Scientist: The target is a cupin domain-containing protein from Undibacterium: MAIPYLQSGQVCSVLPADVATDTLQSLALFKDPHLEVIRMVLPAGKTIPPHHVNGPITIHCLAGEVAVKSEQQTYSLDAGDLQYFAGGVEHQLEAMQASVLLVSIVLIPSSAS

The starting design is a 68-residue minibinder: GKPLTYEELKKELKEVVKNVETEEELIKAVKKAVKDPKFQKAPASSYAYLYLIMSDIWKKLLEERKKQ

Modelled complex:
């Protein structure tokens, strides 16, 4: 079942206990002028190439294990771990096993210097 | 302007990647899509999200080519 795009005040289960992890799909939970929040589902071995976003970002591992490389450091995220990057910091990801991440992005207007 | 639905987003992204031949070309296409005003009205438009969607579409297109 698809999770409906969240409206203010609505609740969703990001990692539902009664759904097999291998049937979950990546989807946008909501986006407003200030925030974009995404459930990312990565199969084992999946990589996300080096990139950055303009605003601060959190990467919260809900299941599995993800390696995150940034500024020549490699970080390991297990279930329960949260990682923070300031805006503009480049990072890349690799799923060491099938993983579910909750990613929250603060959107910075393009007019910011 | 009205926001794209999820299905409209997937349809537009399929057109973007249909002639992509390499991973390097895919990465360039994702970087371009992130900045494209068309996709900034989508339900999500971040690099990681678009890369996941576009890479899945591209992989399926490559599999279809192998079957022919």
């Amino acid at each position: 079942m698809a999770i409906p795009y969240l409206q203010s005040g609505q609740v969703c289960s990001v990692l539902p206990a009664d759904v097999a992890t291998d049937t979950l799909q990546s989807l946008a939970l909501f986006k407003d002028p200030h925030l974009e929040v995404i459930r990312m589902v990565l199969p084992a071995g999946k990589t996300i190439p080096p990139h950055h976003v303009n605003g601060p970002i959190t990467i919260h591992c809900l299941a599995g294990e993800v390696a995150v490389k940034s500024e020549q450091q490699t970080y390991s995220l297990d279930a329960g771990d949260l990682q923070y990057f300031a805006g503009g910091v480049e990072h890349q990801l690799e799923a060491m096993q099938a993983s579910v991440l909750l990613v929250s992005i603060v959107l910075i207007p393009s007019s910011a210097s | 302007g009205k926001p794209l639905t999820y299905e409209e987003l997937k349809k537009e992204l399929k057109e973007v990647v249909k002639n992509v031949e390499t991973e390097e070309e895919l990465i360039k296409a994702v970087k371009k899509a992130v900045k494209d005003p068309k996709f900034q009205k989508a339900p999500a438009s971040s690099y990681a999200y678009l890369y996941l969607i576009m890479s899945d579409i591209w992989k399926k297109l490559l599999e279809e080519r192998k079957k022919q």

How does it sit?

Colleague: All structures and binding effects here are computed, not measured. The binder's loop at 43–46 meets target Tyr5, Lys31, Glu36 and Ile38. Its fourth helix follows, lying against target Met40, Lys46, Ile48 and Pro49. This is our initial working design, the reference until a candidate beats it.

Scientist: What do tyrosine in place of Ala44 and histidine in place of Tyr47 do to the binder?

Colleague: They greatly impair predicted binding. Ala44 nestles against target Ala28, Glu36 and Ile38, and Tyr47 against target Ile48, Pro49 and His51. The candidate has no reliable placement, perhaps through crowding at 44 or poorer packing at 47.

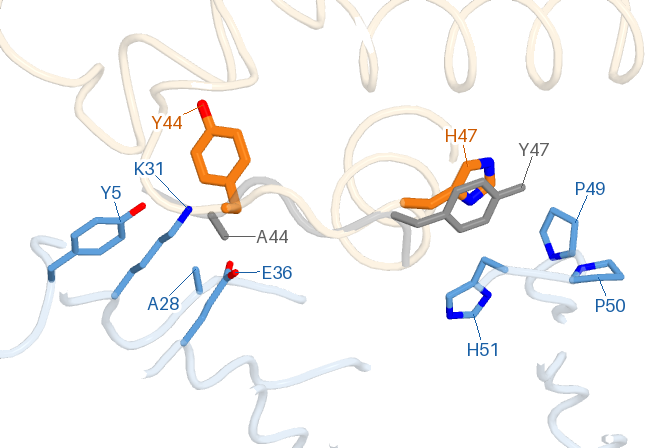
Tyrosine in place of Ala44 and histidine in place of Tyr47 near target Glu36 and Pro49, with old side chains gray, new ones orange and target residues blue. Each close-up shows one of several predicted models, with close polar atoms joined by dashes; the text counts only contacts that most of the models share.

Scientist: Can I order arginine in place of Pro3 with tyrosine in place of Ser46 without losing binding?

Colleague: Yes, predicted binding improves, and both join the working design. Arg3 gains contact with target Tyr5. Tyr46 keeps the backbone hydrogen bond to target Glu36 and trades serine's side-chain bond for one to target His51. Its ring meets target Ile38, Val53, Ile57, Val103 and Ile105. Filling that greasy pocket plausibly helps, though neither mutation is tested alone.

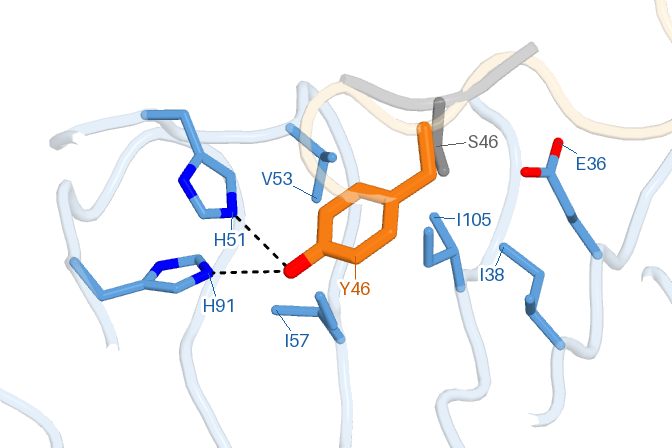
Tyrosine in place of Ser46, with target Glu36, Ile38, His51 and Ile105.

Scientist: True or false: tryptophan in place of Tyr6 with leucine in place of Ala48 changes little.

Colleague: False; predicted binding deteriorates sharply, leaving no dependable pose. Tyr6 has no steady target contact, while Ala48 sits against target Ile48, where leucine may not fit.

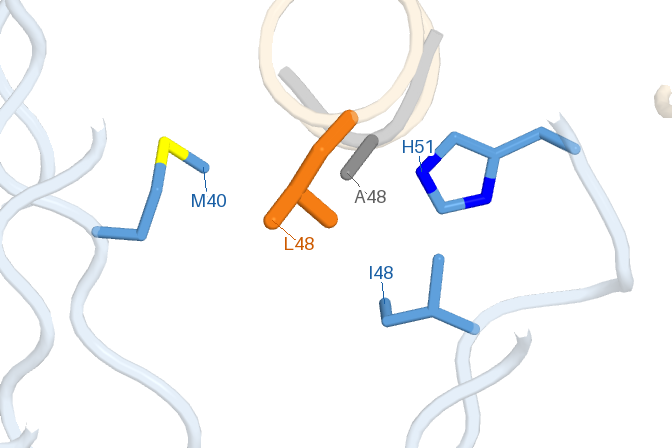
Leucine in place of Ala48, with target Met40, Ile48 and His51.

Scientist: I'm tempted to drop tryptophan in place of Tyr47 with leucine in place of Ala48. Would I miss a better binder?

Colleague: No, expected binding declines steeply, and the placement becomes uncertain. Both original residues touch target Ile48, so enlarging them may overcrowd that surface.

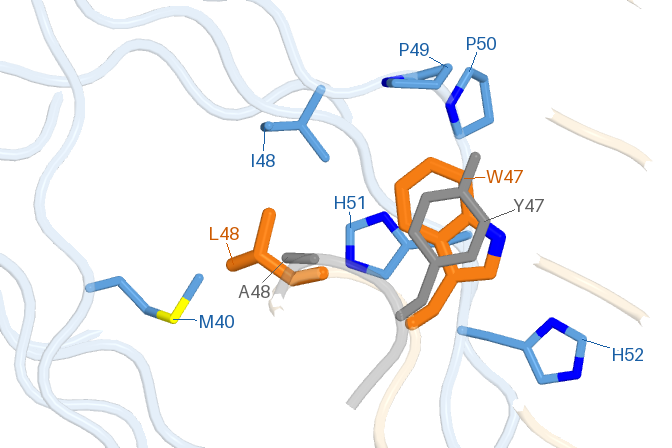
Tryptophan in place of Tyr47 and leucine in place of Ala48, with target Ile48 and Pro49.

Scientist: Which binds more tightly, the working design or valine in place of Pro43 with isoleucine in place of Tyr51?

Colleague: The working design, by a wide predicted margin. Pro43 makes a backbone hydrogen bond to target Tyr5, and Tyr51 covers target Ile48 and Pro49. The candidate finds no convincing pose, possibly from losing loop rigidity or aromatic packing.

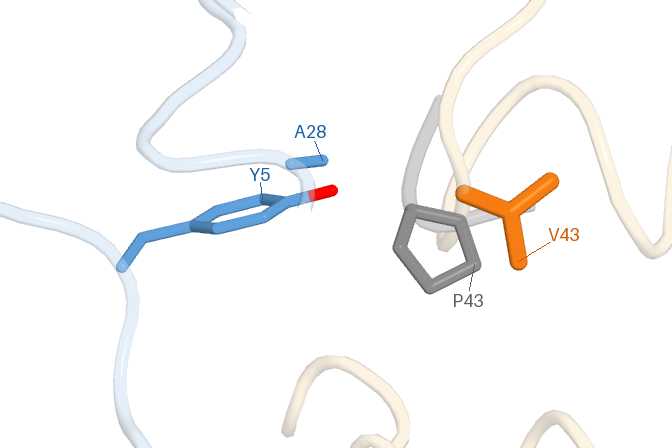
Valine in place of Pro43, with target Tyr5 and Ala28.

Scientist: True or false: phenylalanine in place of Tyr46 with alanine in place of Leu52 weakens binding.

Colleague: True, it is predicted to be far weaker, with no trustworthy pose. Phenylalanine lacks the hydroxyl for bonding to target His51, and alanine probably cannot match leucine's reach to target Met40, Lys46 and Ile48.

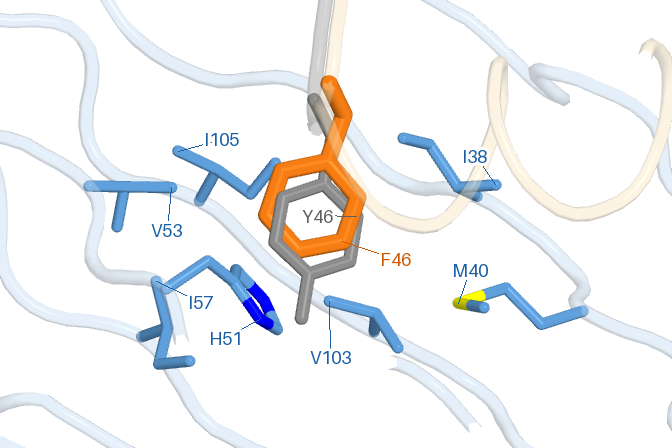
Phenylalanine in place of Tyr46, with target Ile38, His51 and Val103.

Scientist: Explain what valine in place of Pro43 with glutamate in place of Tyr46 does.

Colleague: It impairs predicted binding. Val43 keeps the backbone bond to target Tyr5. Glu46 touches only target Ile38 and Ile105, losing both of tyrosine's hydrogen bonds. A charge probably suits this pocket poorly, despite some added helix contacts elsewhere.

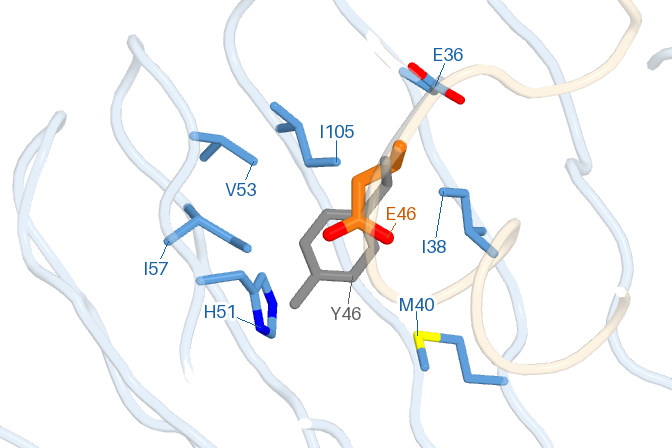
Glutamate in place of Tyr46, with target Ile38, His51 and Ile105.

Scientist: Can I safely order lysine in place of Arg3 with phenylalanine in place of Gln40?

Colleague: No, predicted binding drops substantially. Lys3 still touches target Tyr5, and position 40 goes from grazing target Lys31 to a backbone hydrogen bond with it. Binder Ala44 loses contact with target Glu36, but the contacts hardly explain so large a decline.

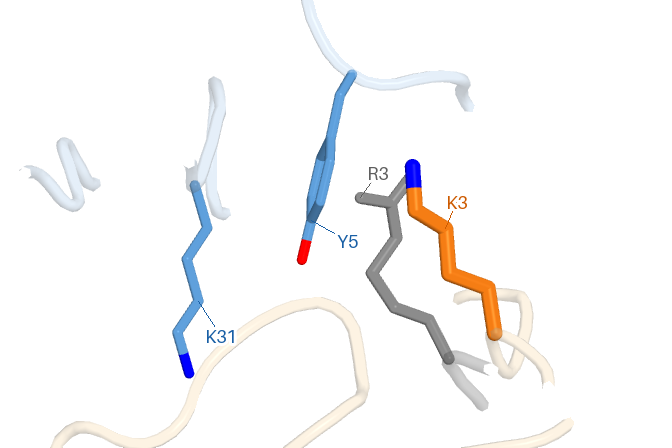
Lysine in place of Arg3, with target Tyr5 and Lys31.

Scientist: True or false: asparagine in place of Tyr49 with aspartate in place of Lys59 makes little difference.

Colleague: False; modelled binding is much worse. Asp59 removes a positive charge near target Lys46 but scarcely reaches it, and Asn49 still touches target Ile38. Contacts appear elsewhere, yet binder Pro43 loses its bond to target Tyr5, and binder Ala44 leaves target Glu36 and Ile38. The ring at 49 may help seat the loop.

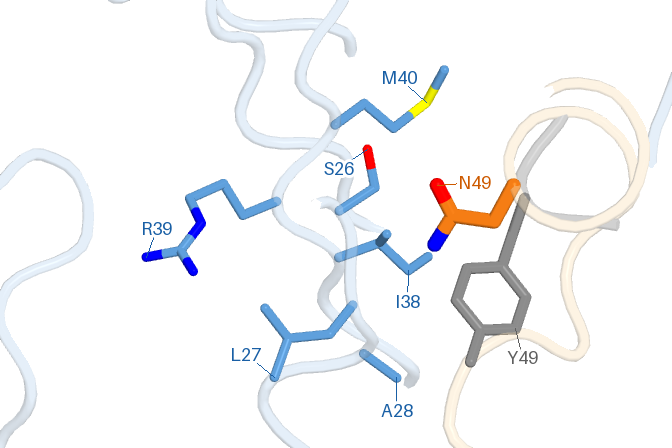
Asparagine in place of Tyr49, with target Leu27, Ala28 and Ile38.

Scientist: If I drop arginine in place of Lys14 with glutamate in place of Ser55, do I miss a better binder?

Colleague: Yes, it is predicted to bind better, and both enter the working design. Glu55 turns serine's hydrogen bond with target Lys46 into a salt bridge. Charge pairing is the likelier contributor, since neither residue at 14 steadily touches the target, but the effects aren't separated.

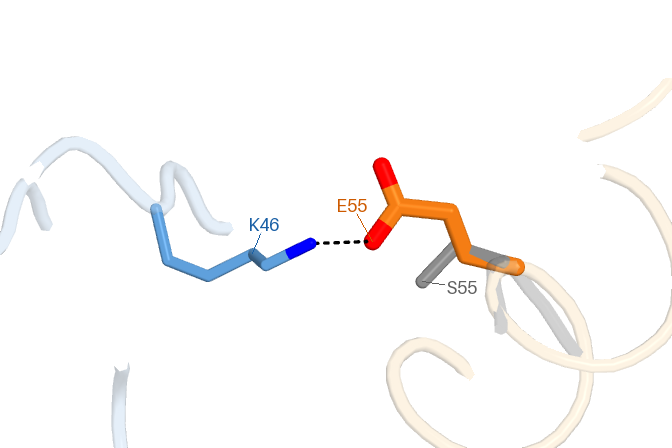
Glutamate in place of Ser55, with target Lys46.

Scientist: Compare leucine in place of Tyr46 plus tryptophan in place of Leu52 with the working design. Which binds more tightly?

Colleague: Predictions strongly favor the working design; the candidate has no settled placement. Leucine cannot make Tyr46's hydrogen bonds to target His51 and, at this stage, His91. Tryptophan may be too bulky where Leu52 meets target Met40, Leu42, Lys46 and Ile48.

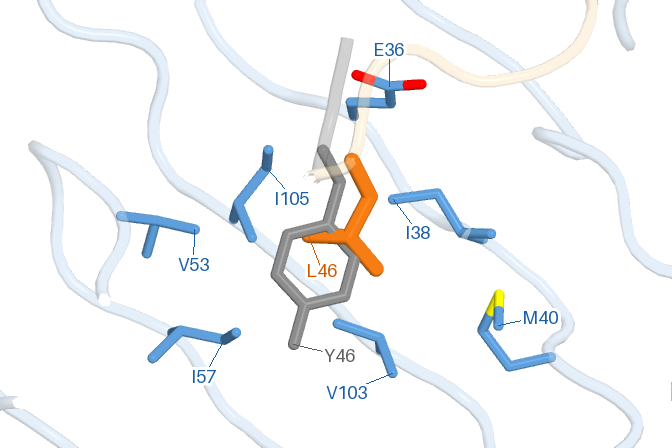
Leucine in place of Tyr46, with target Ile38, Val53 and Ile105.

Scientist: True or false: asparagine in place of Ser45 with phenylalanine in place of Tyr47 makes a weaker binder.

Colleague: False, predicted binding strengthens, and the working design takes both. Asn45 keeps the hydrogen bond to target Lys31 and the backbone bond to target Glu36, while Phe47 keeps tyrosine's packing partners, suggesting that hydroxyl is dispensable. Serine's side-chain bond to target Glu36 and Tyr46's to target His91 disappear, so contacts don't explain the gain.

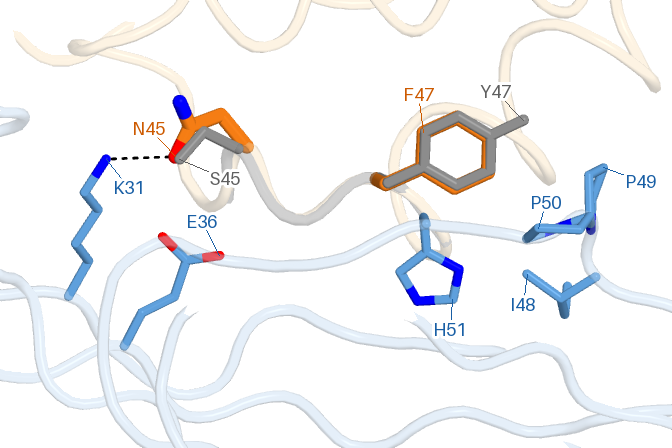
Asparagine in place of Ser45 and phenylalanine in place of Tyr47, with target Lys31, Glu36 and Pro49.

Scientist: What do glutamate in place of Pro43 and glycine in place of Phe47 do?

Colleague: They severely impair computed binding, and no clear pose emerges. Glycine removes the ring lying on target Ile48, Pro49 and His51, and both mutations may loosen the backbone, including where Pro43 bonds to target Tyr5.

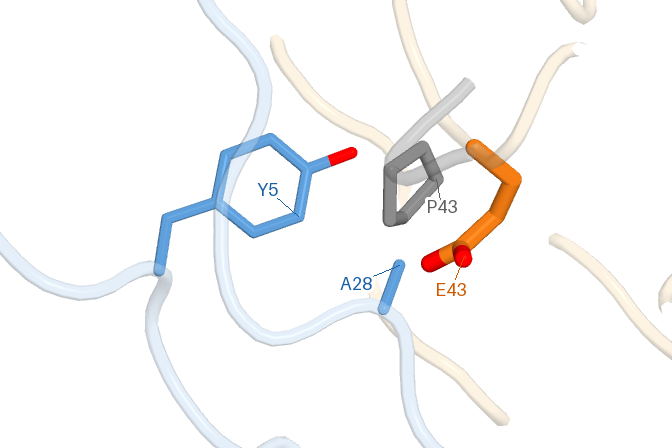
Glutamate in place of Pro43, with target Tyr5 and Ala28.

Scientist: Can I order serine in place of Asn45 with phenylalanine in place of Tyr46 without worry?

Colleague: No, expected binding falls sharply. Ser45 preserves asparagine's contacts. Phe46 still fills the pocket but loses the hydrogen bond to target His51 and the backbone bond to target Glu36. Since serine served in earlier working designs, the missing hydroxyl is the main suspect.

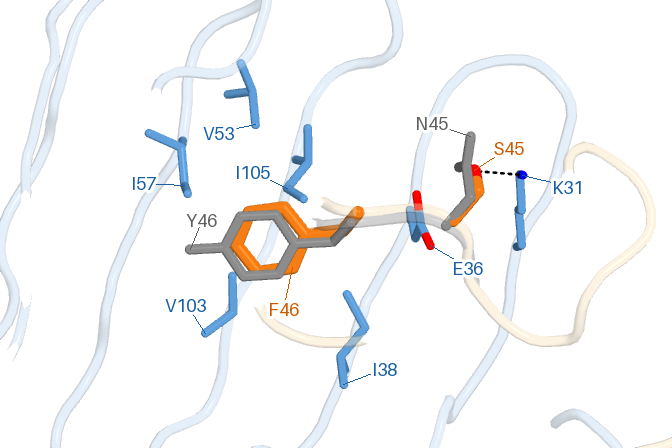
Serine in place of Asn45 and phenylalanine in place of Tyr46, with target Lys31, Glu36 and Ile38.

Scientist: True or false: methionine in place of Ile27 with leucine in place of Tyr46 barely changes binding.

Colleague: False; predicted binding worsens greatly. Met27 still touches target Pro49, but Leu46 reaches only target Ile38, Met40 and Ile105, without tyrosine's hydrogen bonds. The binder shifts, gaining bonds to the target backbone while Asn45 loses target Lys31. Leucine seems a poor anchor.

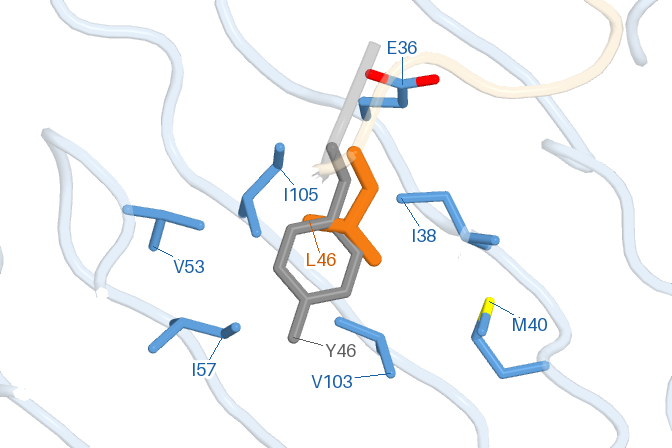
Leucine in place of Tyr46, with target Ile38, Met40 and Ile105.

Scientist: Would dropping arginine in place of binder Lys31 with leucine in place of Glu55 cost me a better binder?

Colleague: No, predicted binding is about the same, so the working design stays. Arg31 hydrogen-bonds to the backbone of target Pro50, which lysine only brushes, while Leu55 gives up the salt bridge to target Lys46. The effects may cancel.

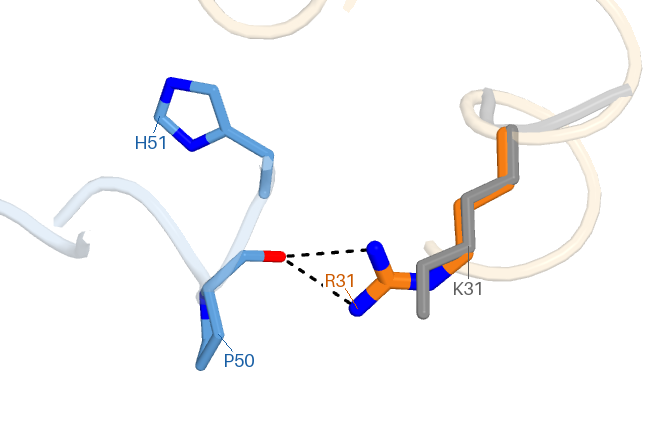
Arginine in place of binder Lys31, with target Pro50 and His51.

Scientist: Which design is best overall?

Colleague: The one carrying Arg3, Arg14, Asn45, Tyr46, Phe47 and Glu55. It has a confidently modelled interface and is predicted to bind far better than the start: GKRLTYEELKKELREVVKNVETEEELIKAVKKAVKDPKFQKAPANYFAYLYLIMEDIWKKLLEERKKQ

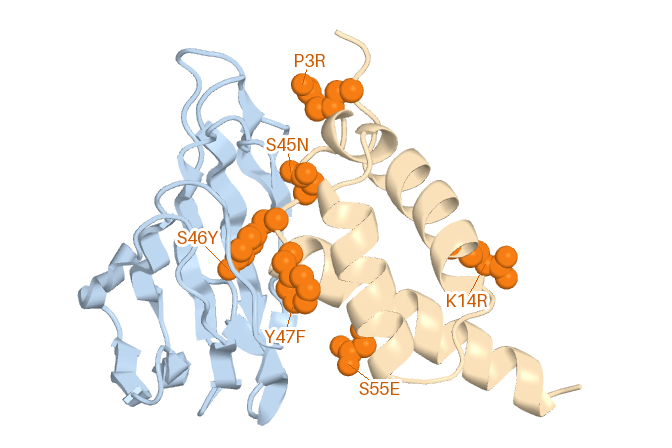
The final complex, with the target pale blue, the binder pale orange and side chains that differ from the start as orange spheres.

Scientist: So what does this target want from a binder?

Colleague: Mutations come in pairs here, so individual preferences are inferences. Predictions most clearly favor tyrosine at 46, with a ring for the hydrophobic pocket and a hydroxyl for target His51. Every candidate with phenylalanine, leucine or glutamate there fares worse.

Around that anchor, they favor a small polar residue at 45 for target Lys31 and Glu36, phenylalanine at 47 and tyrosine at 51 over target Ile48 and Pro49, tyrosine at 49 on target Ile38, and leucine at 52 by target Met40. Arg3 and Pro43 suit target Tyr5. Glutamate at 55 complements target Lys46, though leucine there with arginine at 31 does about as well.

The predictions argue against enlarging binder Ala44 or Ala48, replacing Pro43, removing the rings at 47, 49 or 51, or greatly changing the size of Leu52.